Q: The target is a bacterial PLD phosphodiesterase domain-containing protein: MSEMFNLLTGYSQGHRWERLLLAPVALREKVIALIDRERAHAEAGHPARIVVKMNSLVEPSVIDALYRASQAGVTVELVIRGICCLKPGIPCVSSGIRVTSIVDKFLEHSRVFYFENDGNPDIYLGSADWMPRNFFRRIEVMFPIEDERLKQRVMEEILPVTLADNVKARELRSDGTYARVAPPDGGPVVRSQQVFQSLAREAARESVELVRRLAPIQRRPKARAGDPERQLNPA

The starting minibinder is: GDEEEFEELREEFYIRAFLFMQEARKALNSPRRRELYARFEQLVLNSMLFADSPDDFREALAILERIEREFDAAGR

Predicted complex (target, then binder):
Amino acid sequence: MSEMFNLLTGYSQGHRWERLLLAPVALREKVIALIDRERAHAEAGHPARIVVKMNSLVEPSVIDALYRASQAGVTVELVIRGICCLKPGIPCVSSGIRVTSIVDKFLEHSRVFYFENDGNPDIYLGSADWMPRNFFRRIEVMFPIEDERLKQRVMEEILPVTLADNVKARELRSDGTYARVAPPDGGPVVRSQQVFQSLAREAARESVELVRRLAPIQRRPKARAGDPERQLNPA
Amino acid sequence: GDEEEFEELREEFYIRAFLFMQEARKALNSPRRRELYARFEQLVLNSMLFADSPDDFREALAILERIEREFDAAGR
């Protein structure tokens, strides 16, 4: 605990700060660098794609980087629940950018950031929206997912379900209005929060099993009677 | 109240998880440590994607603390 707070106060110089994606120190610059990397892939004729799920997109420097990425041919898919100051679908500026908003029964708190990286995807989970307040006034992190199985789960379950929502999703137009996304005729009806409720129940079962496997002893509860260690070691 | 507490616990979880990850992945020197690390990654994914209350993050932080303790012990 105290070592973690020492890192937050800047006691760890150099390479620790370089690897910790914290606002206000480096988070905005790292986000822009990841966007610019996708732009460079597109300029080189390679696959380039950005998918972001969060609540708000306001920070002008990040929006400008996304416009430059779109102009270079990066496919950009943004799921922004609340405020979005980016204007999608403007010819020669943002024609590669699609913005949807999903407002349903539950407030979603997840922030997921996907960068194609020429077929070697980088996926981050984070605490921050892309707003000036989050970049300059708060301690925020972006956490890289490095396990390939977990990356695959985000890429194959989480993001596709979010992007496929055609019940509650509304698409932002260049004029600032929203249009409902409707299910295709004969195609699947996807309400992403219903799918996520099933996934959340599965995650809850996994948490119970995780706690069970952390215990050093998995034995019958017969030893509760007259447990002398509980009496000798009061909390 | 609850919204502010949720944001604070979520931030605490994210920061602690990130700090643990940075150190732990350099020290995956036993089968038990590798197992604990896999559990840690699952905890992080499920918590960051599906937790929606202060109690969810309190539980996640408690599990993380246990993982941290077990991980340290497994390397001795």
């Amino acid at each position: 605990m105290s070592e973690m707070f020492n890192l937050l106060t800047g006691y760890s110089q150099g390479h620790r700060w370089e690897r910790l994606l914290l606002a206000p120190v480096a988070l905005r610059e790292k986000v822009i660098a990841l966007i610019d990397r996708e732009r460079a892939h597109a300029e080189a004729g390679h696959p380039a794609r950005i998918v972001v799920k969060m609540n708000s997109l306001v920070e002008p420097s990040v929006i400008d980087a996304l416009y430059r990425a779109s102009q270079a041919g990066v496919t950009v898919e943004l799921v922004i629940r609340g405020i979005c100051c980016l204007k999608p679908g403007i010819p020669c500026v943002s024609s590669g950018i699609r913005v949807t908003s999903i407002v349903d029964k539950f407030l979603e708190h997840s922030r997921v950031f996907y960068f194609e990286n020429d077929g070697n995807p980088d996926i981050y989970l984070g605490s921050a929206d892309w707003m000036p307040r989050n970049f300059f006034r708060r301690i925020e992190v972006m956490f890289p997912i490095e396990d390939e199985r977990l990356k695959q789960r985000v890429m194959e379950e989480i993001l596709p379900v979010t992007l496929a929502d055609n019940v509650k999703a509304r698409e932002l137009r260049s004029d600032g209005t929203y249009a409902r996304v409707a299910p295709p005729d004969g195609g699947p009806v996807v309400r992403s929060q219903q799918v996520f409720q099933s996934l959340a129940r599965e995650a809850a079962r996994e948490s119970v099993e995780l706690v069970r496997r952390l215990a050093p002893i998995q034995r019958r509860p017969k030893a509760r009677a007259g447990d002398p260690e509980r009496q000798l070691n009061p909390a | 109240g609850d919204e502010e507490e949720f944001e604070e616990l979520r931030e605490e979880f994210y920061i602690r998880a990130f700090l643990f990850m940075q150190e732990a992945r350099k020290a995956l020197n036993s089968p038990r440590r590798r197992e604990l690390y896999a559990r840690f990654e699952q905890l992080v994914l499920n918590s960051m994607l599906f937790a929606d209350s202060p109690d969810d993050f309190r539980e996640a932080l408690a599990i993380l603390e246990r993982i941290e303790r077990e991980f340290d012990a497994a390397g001795r």

Where do they meet?

A: Binder helix 1 lies against target Met4, Leu8, Val141 and Phe143. Helix 2 runs from the Phe143 strand to the target helix bearing Leu199 and Glu206, while helix 3 covers target Leu210 and Leu214. These structures are modeled, so every binding effect is a prediction, not a measurement.

Q: Where does the E11Q/L43A mutant stand against the start, our incumbent?

A: Behind it in predicted binding. Binder Glu11 and Leu43 only graze target Ile139 and Leu210, and the mutant has no reliable placement, so contacts leave the loss unexplained.

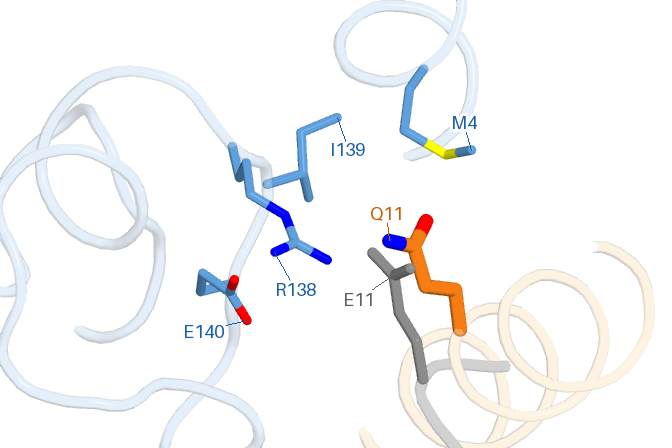
E11Q near target Arg138 and Ile139, with the old side chain gray, the new orange and target residues blue. These views use one predicted model apiece and draw its polar contacts as dashes; the description keeps to bonds found in a majority of the models.

Q: Does F6T/E23D damage the interface?

A: Yes, predicted binding suffers. Binder Phe6 rests on target His109, while Glu23 has no steady partner. Losing the ring may matter, but the mutant's pose is uncertain and neither replacement is isolated.

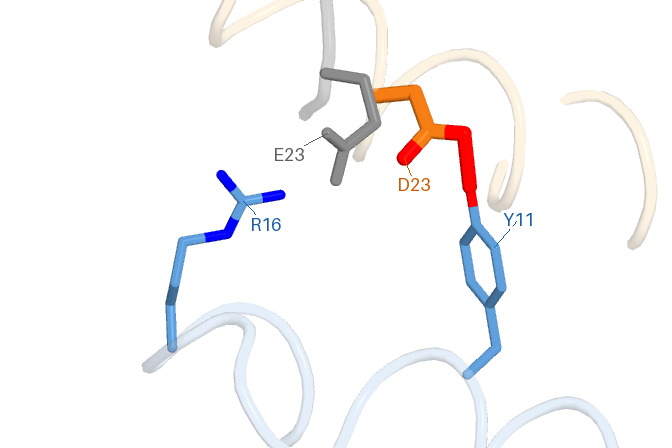
E23D near target Tyr11 and Arg16.

Q: Is Q42R an improvement?

A: No, a large predicted regression. Binder Gln42 hydrogen-bonds to target Glu206. Arginine offers a complementary charge yet yields no dependable pose, suggesting that glutamine's size and geometry matter more.

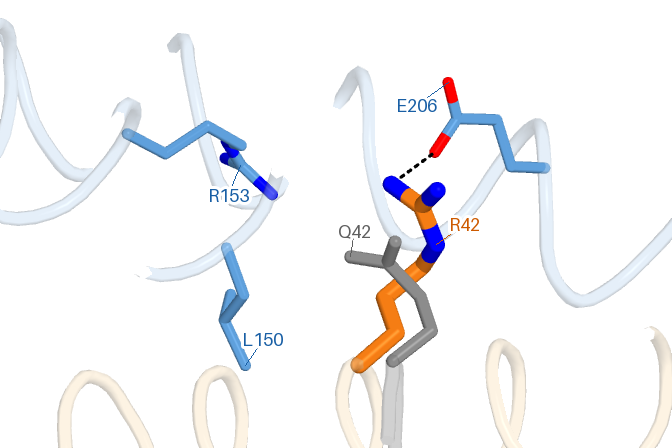
Q42R near target Arg153 and Glu206.

Q: Should Y14I/F18M bind worse than the incumbent?

A: Yes, it is expected to. Binder Tyr14 covers target Gly126, Ser127 and Val141, and binder Phe18 meets Phe143. The mutant cannot be placed confidently; perhaps these strands need broad aromatic faces.

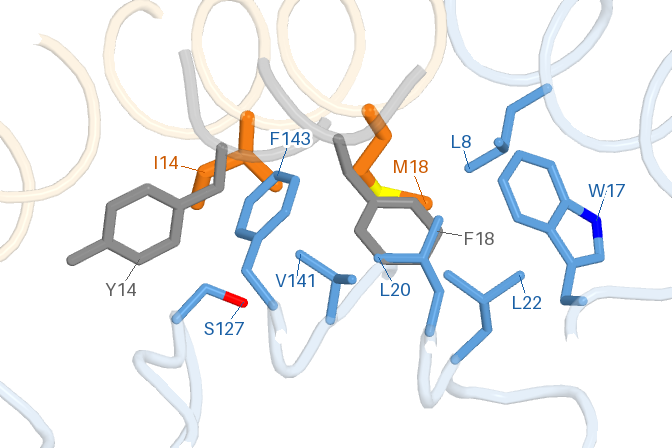
Y14I/F18M near target Val141 and Phe143.

Q: Where does M48Y/F50M stand?

A: Far behind, as modeled. Binder Met48 lies against target Leu125, Gly126 and Phe143, and binder Phe50 against Leu199, Ala200 and Ala203. With no trustworthy mutant pose, either replacement could be responsible.

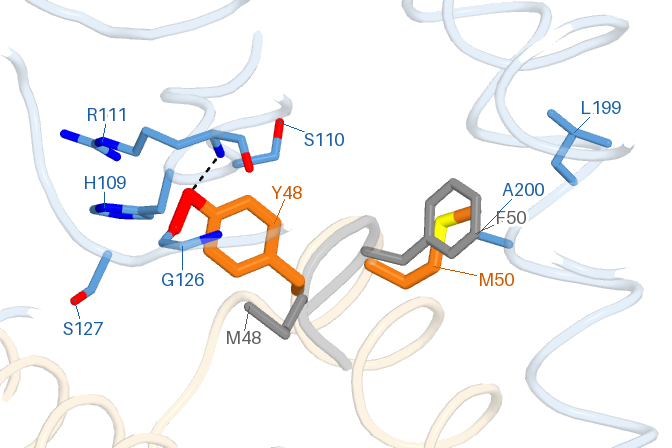
M48Y/F50M near target Gly126 and Leu199.

Q: Does F50M alone damage the interface?

A: Yes, predicted binding suffers greatly, again without a settled pose. Flexible methionine probably cannot match a rigid ring against the target's leucine and alanine patch.

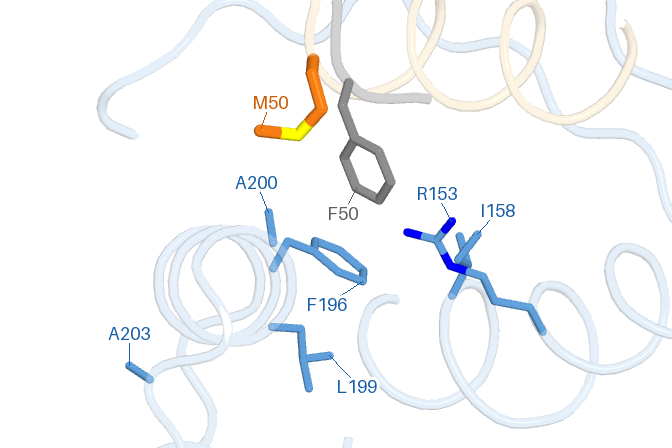
F50M near target Leu199, Ala200 and Ala203.

Q: Does L19P improve binding?

A: No, it is a predicted regression. Binder Leu19 touches target Met4. Proline lacks a backbone hydrogen-bond donor and may distort helix 1, though the mutant's placement is unresolved.

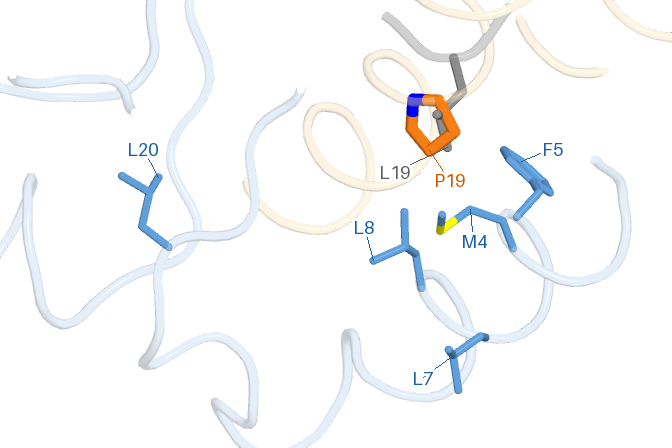
L19P near target Met4 and Leu8.

Q: Should E23W/Q42W bind worse?

A: Yes, worse by prediction, with no clear pose. Binder Glu23 has no steady contact to lose, so bulky tryptophan disrupting the Gln42 bond to target Glu206 is a plausible but unproven cause.

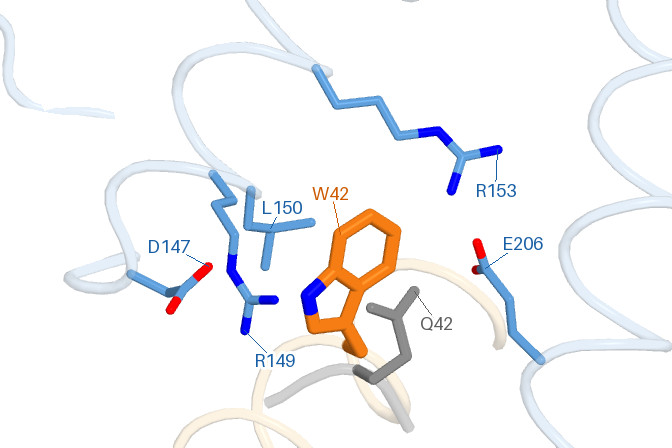
Q42W near target Leu150 and Glu206.

Q: Where does E41Q stand?

A: Far ahead in predicted binding. Binder Glu41 bonds to the backbone of target Asp147 but sits near its negative side chain. Gln41 bonds to the backbones of both Glu146 and Asp147, presumably without that repulsion.

The pose shifts: binder Tyr14 gains a bond to the backbone of target Ile139 and binder Phe18 reaches target Leu22, while binder Met21 leaves Phe143. This mutant becomes the incumbent.

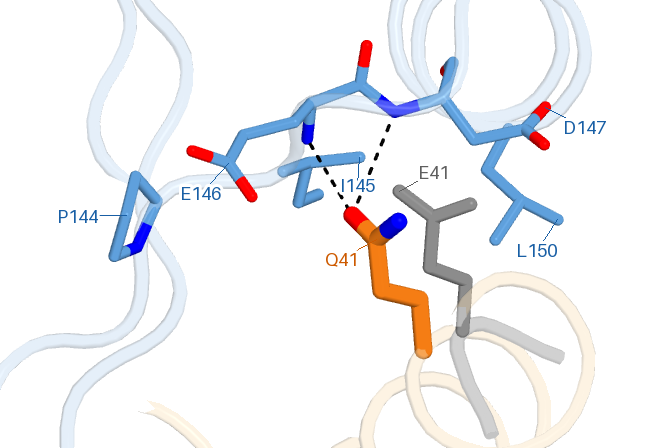
E41Q near target Glu146 and Asp147.

Q: Does adding L36W/Q42E damage the interface?

A: Yes, modeled binding suffers badly. Binder Trp36 presses on target Leu214, which leucine only brushed, but Glu42 trades the bond to target Glu206 for contact with Leu150 as the pose shifts. Repulsion between the glutamates may contribute.

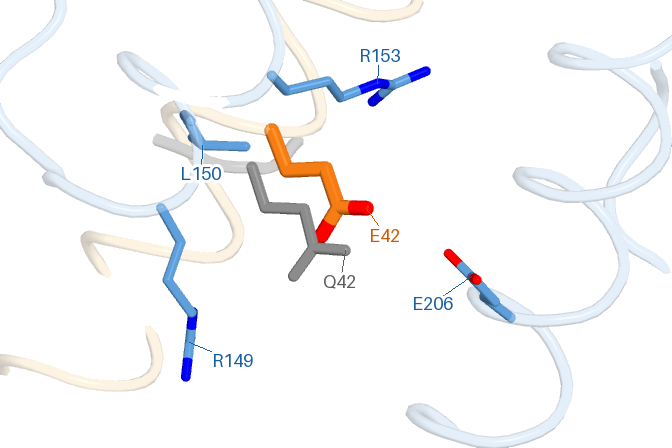
Q42E near target Leu150 and Glu206.

Q: Is E35S an improvement?

A: No, a large computed regression. Neither side chain at binder position 35 holds a target contact. Elsewhere, binder Tyr14 loses its Ile139 bond and binder Lys26 leaves target His15, but why is unclear.

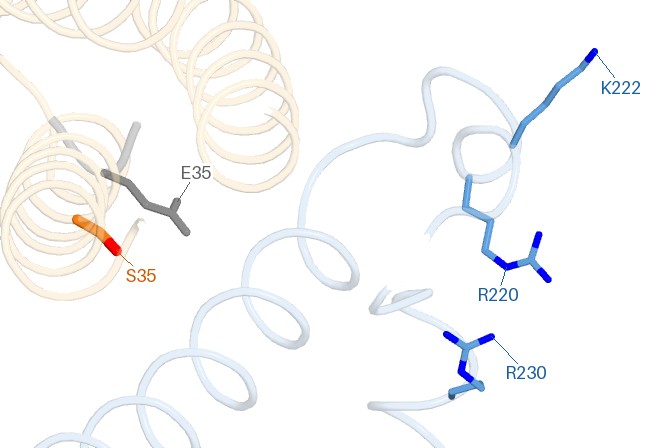
E35S with target Arg220, Lys222 and Arg230.

Q: Should V44K/E59L bind worse?

A: Yes, far worse by prediction. Binder Lys44 keeps valine's contact with target Phe143 and bonds to the Pro144 backbone, but the pose moves. Binder position 59 skims target Ser207 either way. Charge in a hydrophobic patch may be the cost.

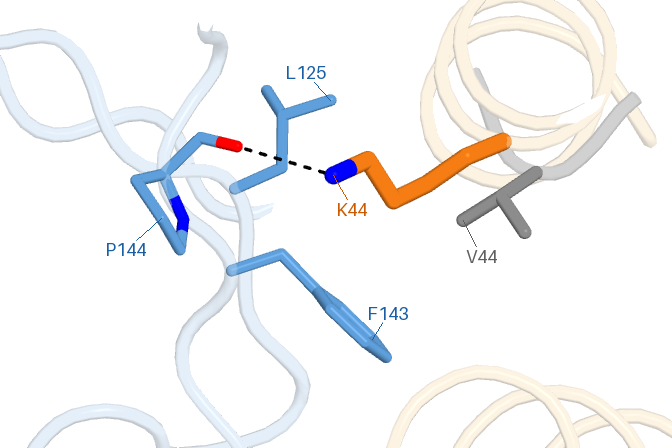
V44K near target Phe143 and Pro144.

Q: Where does F50Y stand?

A: Far behind the incumbent, as computed. Binder Tyr50 still covers target Leu199, Ala200 and Ala203, but the binder shifts and its Asn46 loses a bond to target Glu206. This nonpolar patch seems to accommodate a hydroxyl poorly.

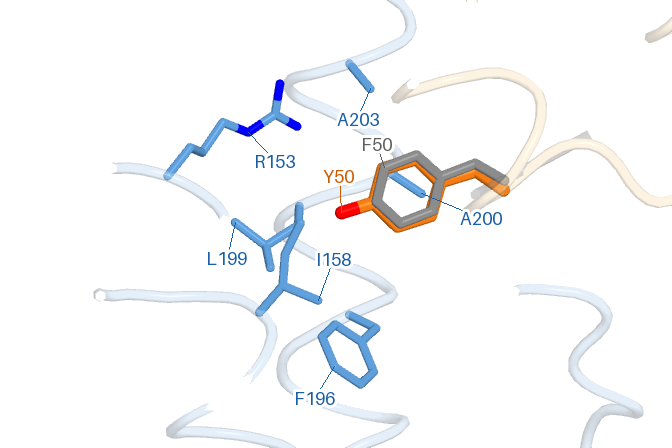
F50Y near target Leu199, Ala200 and Ala203.

Q: Does L49S damage the interface?

A: Yes, predicted binding drops sharply. Binder Leu49 nestles against target Leu125 and Ile158, whereas serine only brushes His109 and Ser110 in an altered pose. New salt bridges elsewhere apparently cannot make up for the hydrophobic packing.

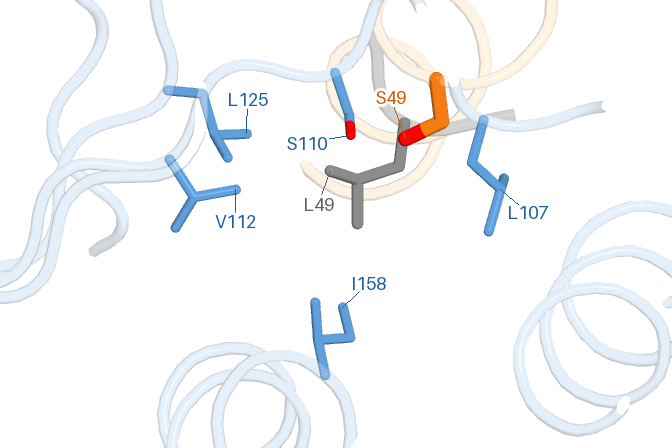
L49S near target Leu125 and Ile158.

Q: Is F18Y/Q22V an improvement?

A: Yes, a predicted improvement. Binder Tyr18 keeps most of phenylalanine's packing and adds a hydrogen bond to the backbone of target Glu18. Binder Val22 gives up glutamine's bond to target Ser12 but adds contacts with Tyr11 and His15. Either replacement could supply the gain, and both join E41Q in the incumbent.

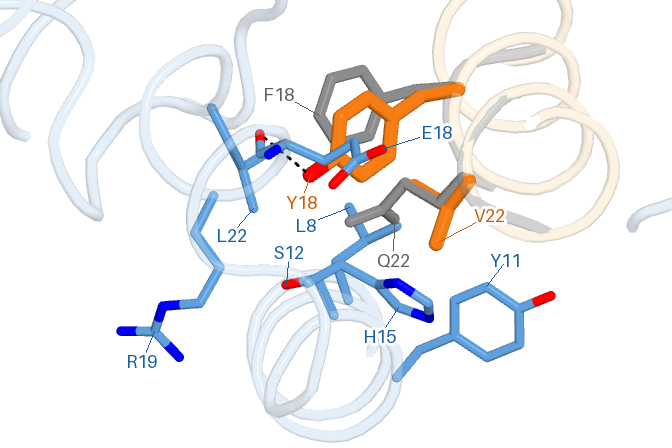
F18Y/Q22V near target Tyr11, His15 and Glu18.

Q: Should I15E bind worse?

A: Yes, it is expected to be far worse. Binder Ile15 sits among target Met4, Leu8 and Ile139. The mutant finds no convincing pose, probably because burying a charge there is costly.

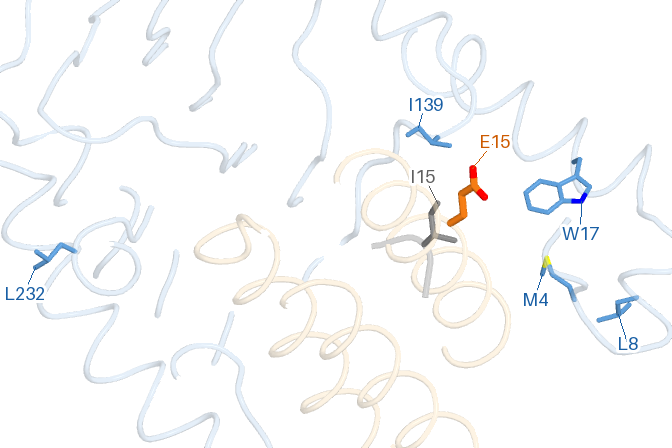
I15E near target Met4, Leu8 and Ile139.

Q: Where does L45Y stand?

A: Level with the incumbent in predicted binding, so it is not kept. Binder Leu45 meets target Leu125 and Leu150; tyrosine meets Leu150, Arg153 and Val154. Added packing may offset the hydrogen bonds that binder Arg10 and Tyr14 lose to the target backbone.

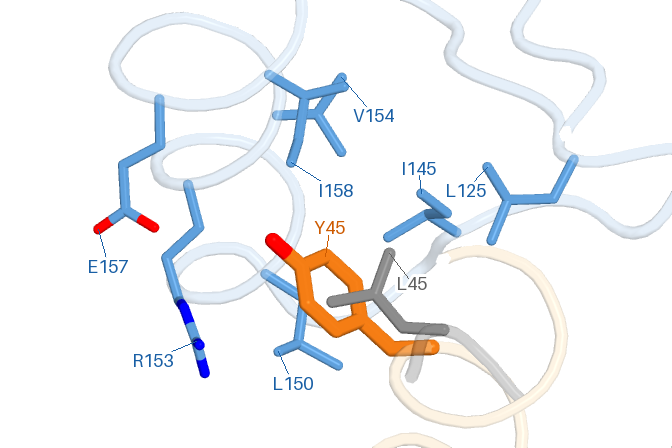
L45Y near target Leu150, Arg153 and Val154.

Q: Which design is best overall?

A: F18Y/Q22V/E41Q, predicted to bind far better than the start, with a confidently modeled interface: GDEEEFEELREEFYIRAYLFMVEARKALNSPRRRELYARFQQLVLNSMLFADSPDDFREALAILERIEREFDAAGR

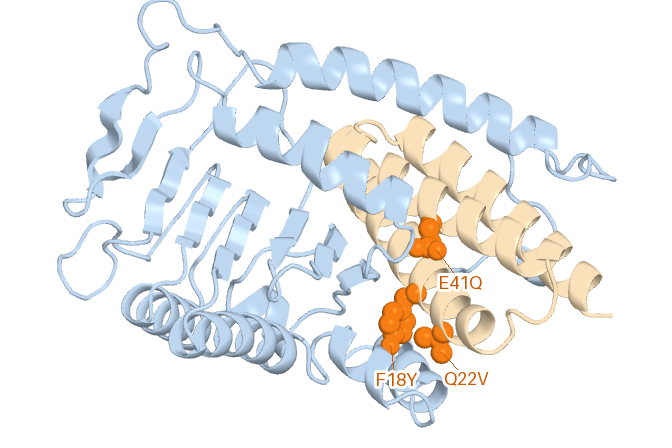
The final complex, with the target pale blue, the binder pale orange and the F18Y/Q22V/E41Q side chains as orange spheres.

Q: What does this target want from a binder?

A: The predictions favor hydrophobic packing bordered by neutral hydrogen-bonding groups. On binder helix 1, that means Ile15 against target Met4, Leu8 and Ile139, and aromatic rings at 14 and 18 over target Val141 and Phe143, with binder Tyr18 and Val22 favored as a pair.

On helix 2, they favor Val44 on target Phe143, Leu49 on target Leu125 and Ile158, and Phe50, rather than methionine or tyrosine, on the target's Leu199 patch. Binder position 45 accepts leucine or tyrosine. Glutamines at binder positions 41 and 42 suit the acidic surroundings of target Asp147 and Glu206, with Gln41 the clearest single gain.

They argue against charge at binder positions 15 and 42, and possibly 44, as well as an acid at 41, a small polar residue at 49 and proline at 19. Binder Glu35 is also best kept, although it has no steady target contact.